The target was a DUF35 domain-containing protein: MSSSLVLAEEPTSIQQILEEPKIYHLRHVTMRGTVRDVQPLAPYTLASGDPCYGAYLFRLEEDEATISVAVLGICGRPVVRDPEVEDGDRVEVSATIQAPSHGGTILSFKGPKAASEEEAVVQAVADRILPIVE

The starting design was a 64-residue minibinder: NENTDYPALFRQMSPQEKIDEYHELREARRQGEFDPESPRGREIMEFMANLAWFIVDYLAEQQQ

Structure prediction before any mutation:
């Protein structure tokens, strides 16, 4: 029984996002789920010389649906702590959904990313991750 | 005003230019320098989304 203690922003179902990606493209959502497959990303710098730390990837799982989540890190000030999540953590993620047009091309480091054929790529870029504490 | 071809511009940018541009635009949005809901702001948000995806791929490649 979840009482409505969290009233600021209603969580959005991951399955719903994956089923209607065009509707959610560039929208800010809150999602809840279990962290899977945490992958740290390389630190990097801005041309100014400012370092950027704490970039990582994971998949957020809700029931049978998953979405890739990227955290692009904080730049300017050194960040002492790196990824705050571990596989199995229950978290609430506030993020912007990136779901280009159905069948569209994702621009990437290696040029336009052509899915093998029918693949649609949906991911989230997170700006806030909070643990769900029982 | 110009007929900007964002995909072509994107391909002309170096990896470092893409990284810098993403973070510059993210800061501009945070400071309210454009309205993400306006037609122009939506164009900027779309470009930022492509830059973010590039950064993820780029960093993942360097991580091995």
């Amino acid at each position: 029984m979840s009482s409505s203690l969290v009233l600021a922003e209603e969580p959005t179902s991951i399955q719903q996002i994956l089923e209607e990606p065009k509707i959610y493209h560039l929208r800010h959502v809150t999602m809840r789920g279990t962290v899977r497959d945490v992958q740290p990303l390389a630190p990097y710098t801005l041309a100014s010389g400012d370092p950027c730390y704490g970039a990582y990837l994971f998949r957020l799982e809700e029931d049978e649906a998953t979405i890739s989540v990227a955290v692009l890190g904080i730049c300017g000030r050194p960040v002492v702590r790196d990824p705050e999540v571990e596989d199995g953590d229950r978290v609430e993620v506030s993020a912007t959904i990136q779901a280009p047009s159905h069948g569209g091309t994702i621009l990437s480091f290696k040029g336009p990313k052509a899915a093998s054929e029918e693949e649609a790529v949906v991911q989230a870029v997170a700006d806030r991750i909070l643990p769900i504490v029982e | 005003n110009e007929n900007t071809d964002y995909p072509a511009l994107f391909r002309q940018m170096s990896p470092q230019e893409k990284i810098d541009e993403y973070h510059e635009l993210r800061e501009a949005r945070r400071q309210g320098e454009f309205d993400p809901e306006s037609p122009r702001g939506r164009e900027i948000m779309e470009f930022m989304a492509n830059l973010a995806w590039f950064i993820v791929d780029y960093l993942a490649e360097q991580q091995q």

The site spanned several target strands and their adjoining loops. The binder's second helix lay against target Tyr44, Leu46, Ala47 and the loop from Leu72 to Cys75. Its third helix ran from target His25 and Leu26, across Gln98 and Leu57, to Leu41. All structures and binding effects here were computed rather than measured, so experiments might show something different.

## Step 1: Positions 11 and 20

Arg11Val with Asp20Ala loosened the predicted grip on the target, and the starting design remained the incumbent. Position 11 had no steady contact in either form. Asp20 had hydrogen-bonded to the backbone of target Ala47, whereas alanine merely rested against target Leu46. Binder Gln16 also lost its bond to the target Thr45 backbone, suggesting that polar anchoring along this stretch had suffered.

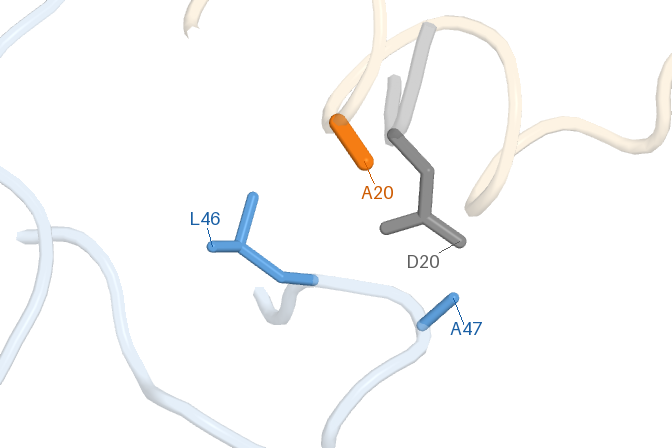
Asp20Ala, with the old side chain in gray, the new one in orange, and target Leu46 and Ala47 in blue. Each close-up shows one of several predicted models, with close polar atoms joined by dashes; the text counts only contacts that most of the models share.

## Step 2: Positions 46 and 53

Glu46Trp with Trp53Tyr was expected to come out behind the incumbent if tested. Position 46 exchanged a hydrogen bond to target His25 for nonpolar contact with target Leu26 and Leu107. The smaller ring at 53 kept target Gln123 and reached Gln98, but left Ile106 and Val121. Either exchange could have been costly.

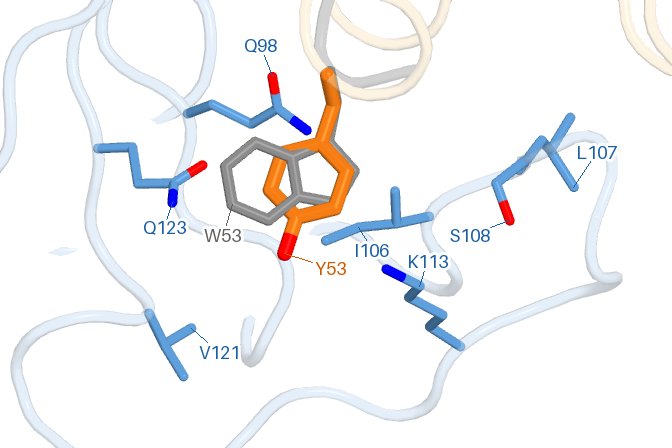
Trp53Tyr among target Gln98, Ile106, Val121 and Gln123.

## Step 3: Position 31

The binder with Gln31Arg was predicted to be a hit comparable to the incumbent, and was not kept. Neither side chain steadily engaged the target. Binder Trp53 picked up target Leu57, Ala70 and Val125, without evident benefit.

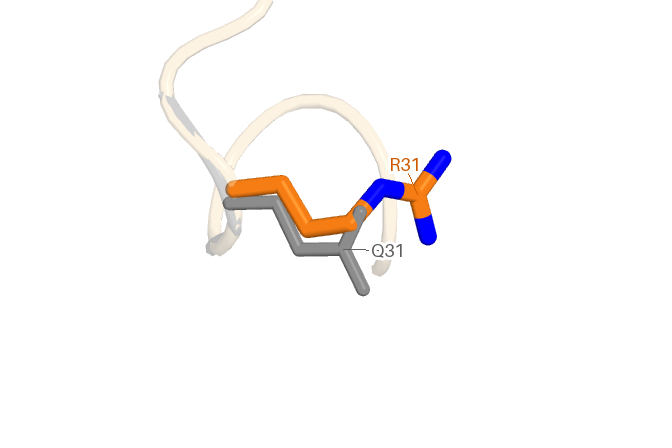
Gln31Arg, with the old binder laid onto the new pose and no target residue near enough to draw.

## Step 4: Positions 26 and 52

Given Arg26Gln and Ala52Gly, the binder was predicted to bind much as before, so the incumbent stayed. Glutamine gave up arginine's hydrogen bond to the target Gly73 backbone, and glycine lost alanine's glancing contacts. Binder Glu46 also released its bond to target His25. These interactions were perhaps dispensable, or offset by new packing from binder Asp20 and Trp53.

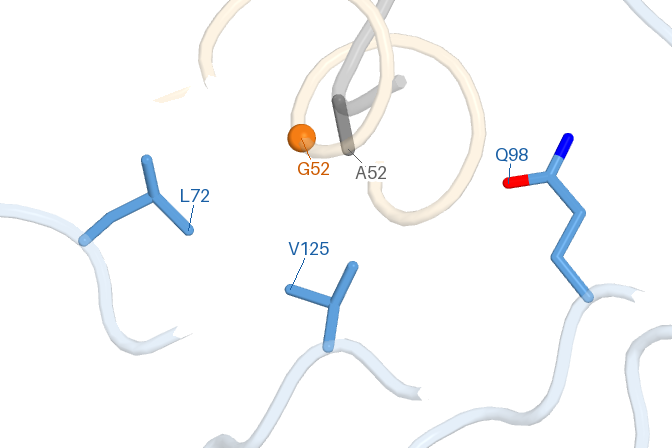
Ala52Gly beside target Leu72, Gln98 and Val125.

## Step 5: Positions 42 and 60

Arg42Lys with Ala60Lys tightened the modelled grip, and both replacements were carried forward. Position 42 stayed positively charged and still only grazed target Leu26. Ala60 had scarcely reached target Gln39 and Leu41, while lysine lay against target Leu57. Its long aliphatic stem plausibly suited that leucine, although the pairing prevented crediting either replacement alone.

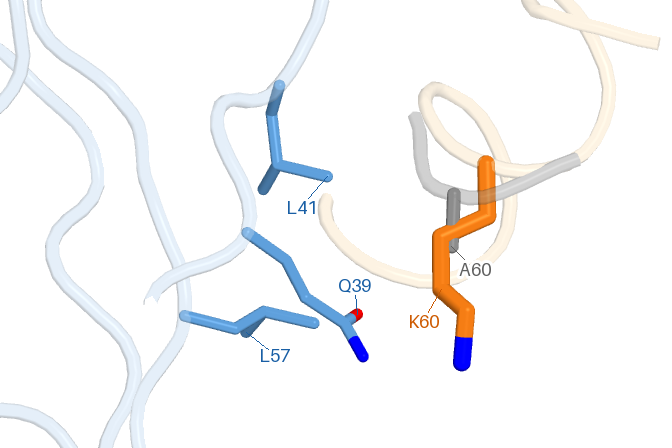
Ala60Lys with target Gln39, Leu41 and Leu57.

## Step 6: Positions 57 and 59

Asp57Ser with Leu59Phe was expected to fall far behind the incumbent. Serine lost only faint contacts with target Ser108 and Phe109. Leu59 had nestled against target Leu41 and Tyr44, but phenylalanine kept just the tyrosine, and binder His23 stopped packing against that ring. A rigid aromatic group probably fitted poorly where branched leucine had sat.

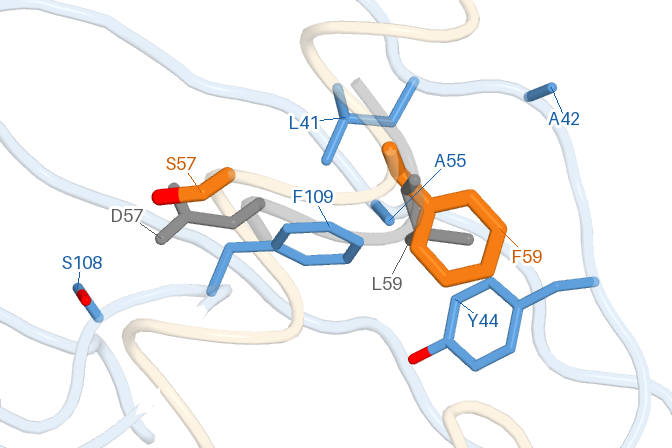
Leu59Phe and Asp57Ser with target Leu41, Tyr44, Ser108 and Phe109.

## Step 7: Positions 49 and 57

Ala49Leu with Asp57Leu gave a stronger predicted hit, which became the incumbent. Ala49 had met only target Gln98; leucine also covered Thr96 and Val125, apparently filling space over the strands with nonpolar bulk. Binder position 57 lost its charge but remained peripheral. Binder Arg29 gained a hydrogen bond to target Thr96, while Lys42 and Ala52 settled against target Leu26 and Leu72, respectively. The contacts pointed to Leu49 without isolating it.

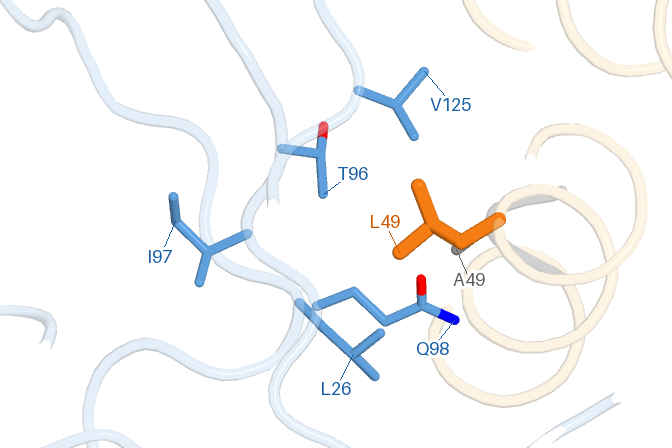
Ala49Leu near target Thr96, Gln98 and Val125.

## Step 8: Position 56

With Val56Ala, the binder was predicted to bind better, and the replacement was kept. Valine had touched target Leu41, Leu57 and Leu72; alanine retained only Leu57. Binder Trp53, however, left target Val125, reached Ser68 and Val69, and hydrogen-bonded to the target Ala124 backbone. Trimming the side chain a helical turn away seemingly let the indole seat better, outweighing packing also lost by binder Ile55 and Lys60.

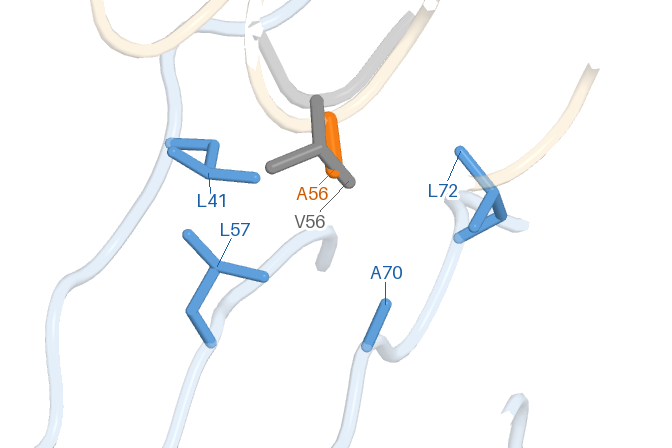
Val56Ala amid target Leu41, Leu57, Ala70 and Leu72.

## Step 9: Positions 22 and 49

Tyr22Arg with Leu49Gln loosened the computed grip severely. Both positions kept their target partners: Leu72 for residue 22, and Thr96, Gln98 and Val125 for residue 49. Yet charged or polar groups now faced partly greasy surfaces, where shedding water was probably expensive. Binder His23 also lost its hold on target Tyr44 and Cys75.

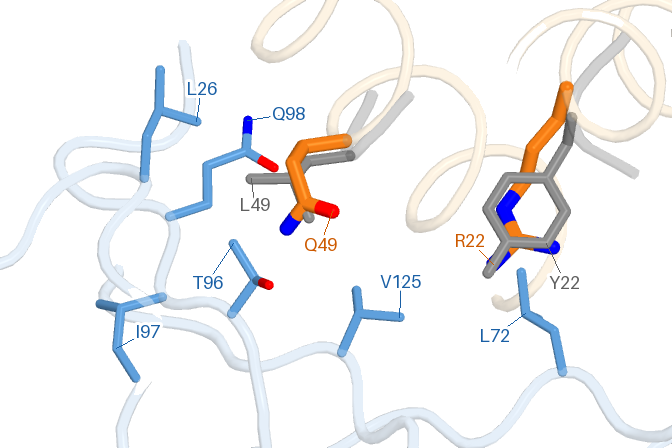
Leu49Gln and Tyr22Arg with target Leu72, Thr96, Gln98 and Val125.

## Step 10: Positions 20 and 59

Asp20Tyr with Leu59Trp was expected to trail the incumbent by a wide margin. The variant could not be placed reliably on the target, so its contacts offered no explanation. Large rings had replaced both the aspartate that bonded to target Ala47 and the leucine that met target Leu41 and Tyr44.

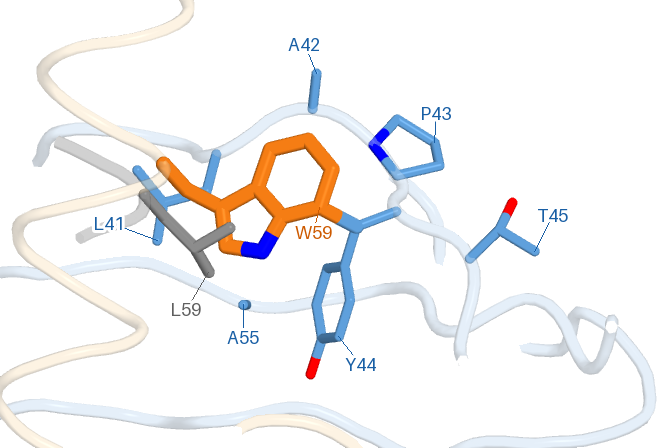
Leu59Trp with target Leu41, Pro43, Tyr44 and Thr45.

## Step 11: Position 59

Leu59Trp alone made a much weaker predicted hit than the incumbent. Like phenylalanine, tryptophan held target Tyr44 but lost Leu41. Binder Ile55 gained contact with target Tyr44, and binder Arg29 lost its bond to target Thr96. This replacement was sufficient for a large setback, supporting the inference that shape mattered more here than hydrophobic bulk.

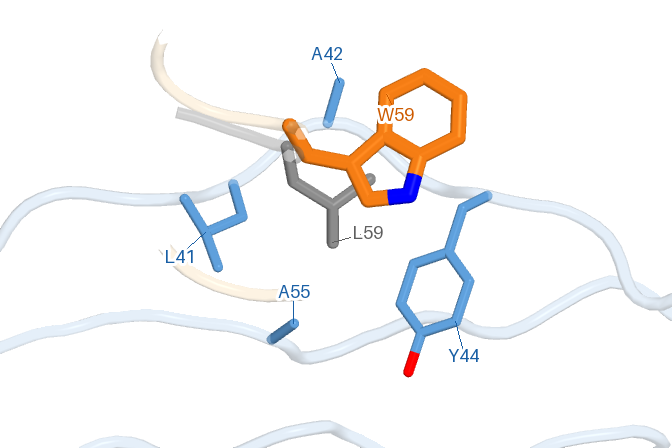
Leu59Trp beside target Leu41, Ala42, Tyr44 and Ala55.

## Step 12: Positions 26 and 49

Given Arg26Tyr and Leu49Lys, the binder was predicted to bind far worse. No trustworthy arrangement emerged from which to read new contacts. Arginine had bonded to target Gly73, and leucine had covered target Thr96, Gln98 and Val125. Burying a charge on that patch was a plausible liability, though the tyrosine could have contributed.

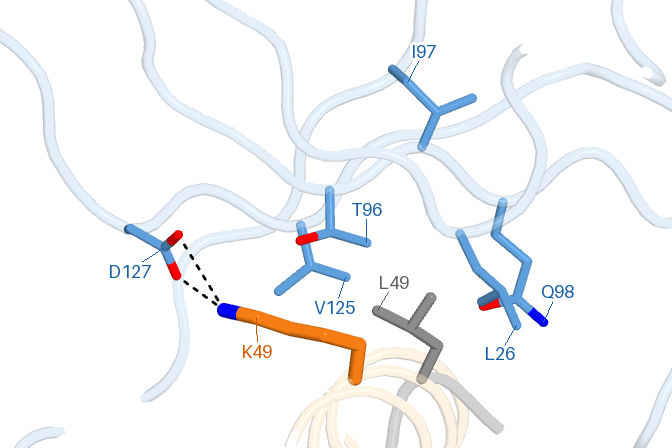
Leu49Lys with target Thr96, Gln98, Val125 and Asp127.

## Step 13: Positions 42 and 53

Lys42His with Trp53Tyr slackened the modelled grip. Histidine preserved the contact with target Leu26. Trp53 had lain among target Leu57, Ser68, Val69, Ala70 and Gln123 while bonding to the Ala124 backbone; tyrosine traded all this for target Val122. Its single ring apparently could not reproduce the indole's breadth and hydrogen-bond geometry.

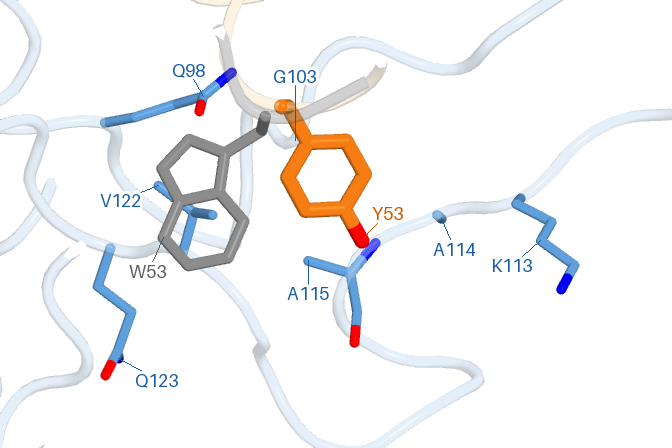
Trp53Tyr near target Gln98, Val122 and Gln123.

## Step 14: Positions 49 and 57

Leu49Ala with Leu57Phe was expected to land far behind the incumbent. Alanine kept target Gln98 but fell short of Thr96 and Val125, and phenylalanine found no steady partner where leucine had brushed target Leu107. Binder Arg29 and Trp53 lost their hydrogen bonds, and Lys42 left target Leu26. This undid much of step 7's contact pattern, again implicating position 49 without separating it from 57.

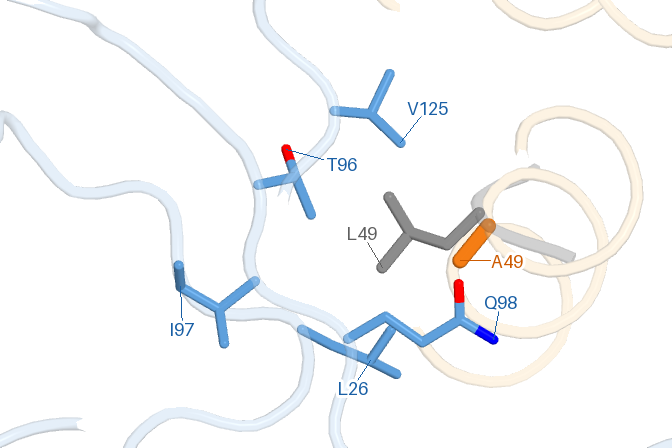
Leu49Ala with target Leu26, Thr96, Gln98 and Val125.

## Step 15: Position 26

Arg26Asn produced a predicted hit roughly level with the incumbent, and was not adopted. The hydrogen bond to the target Gly73 backbone disappeared, while binder Arg29 switched from target Thr96 to a salt bridge with Asp127. As in step 4, the Gly73 bond looked expendable.

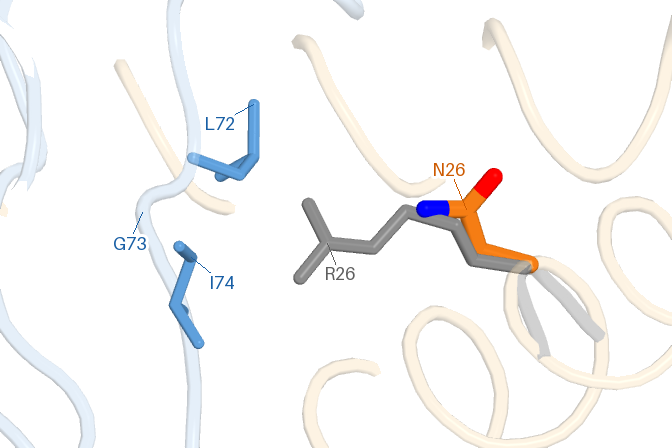
Arg26Asn beside target Leu72, Gly73 and Ile74.

## Step 16: Positions 53 and 60

With Trp53Asn and Lys60Asn, the binder was predicted to bind worse. Asn60 preserved the hydrogen bond that lysine by then made to target Gln39, and added contact with target Leu41. Asn53 abandoned tryptophan's partners for target Val122, and binder Ala52 came off target Leu72. Losing the large ring seemed the likelier cause.

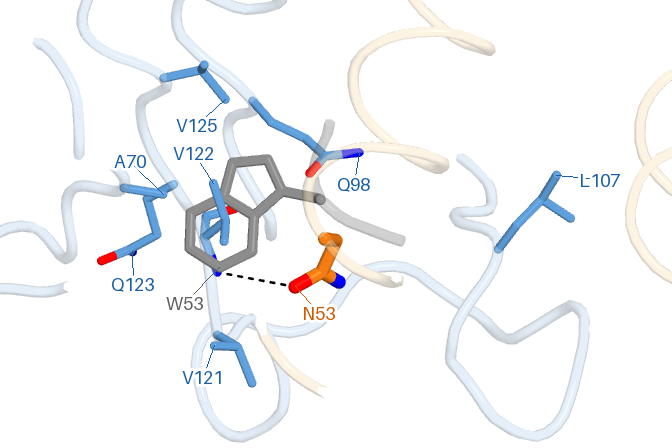
Trp53Asn among target Ala70, Val122, Gln123 and Val125.

## The final design

The best design came from step 8 and carried Arg42Lys, Ala49Leu, Val56Ala, Asp57Leu and Ala60Lys. It was predicted to bind far better than the start, with a confidently modelled interface.

Its sequence was: NENTDYPALFRQMSPQEKIDEYHELREARRQGEFDPESPRGKEIMEFMLNLAWFIALYLKEQQQ

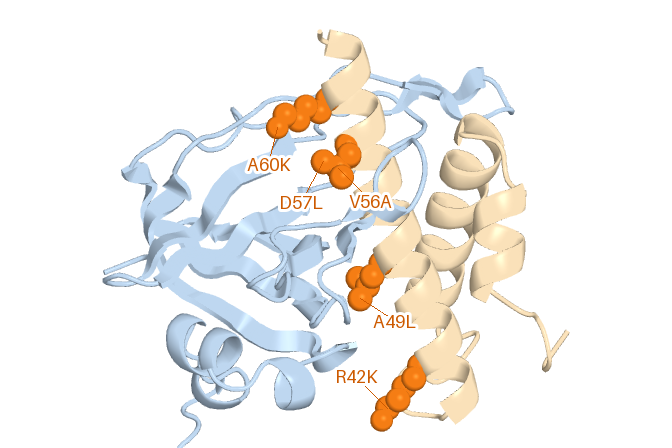
The whole final complex, with the target pale blue, the binder pale orange, and side chains that differ from the start as orange spheres.

## What this target wanted

The predictions favored a third helix with side chains sized to the target's strands: leucine at 49 over target Thr96, Gln98 and Val125; tryptophan at 53, bonding to the target Ala124 backbone; small alanine at 56; and leucine at 59 against target Leu41 and Tyr44. Single replacements supported the choices at 56 and 59, whereas those at 49 and 53 were inferred from pairs. Lysines at 42 and 60 were favored together.

On the second helix, the better designs kept Asp20 bonding to target Ala47, Tyr22 against target Leu72, and His23 engaging target Tyr44. Position 26 tolerated amides and position 31 arginine. The predictions argued against aromatic rings at 59, smaller residues at 53, and tiny, polar or charged residues at 49.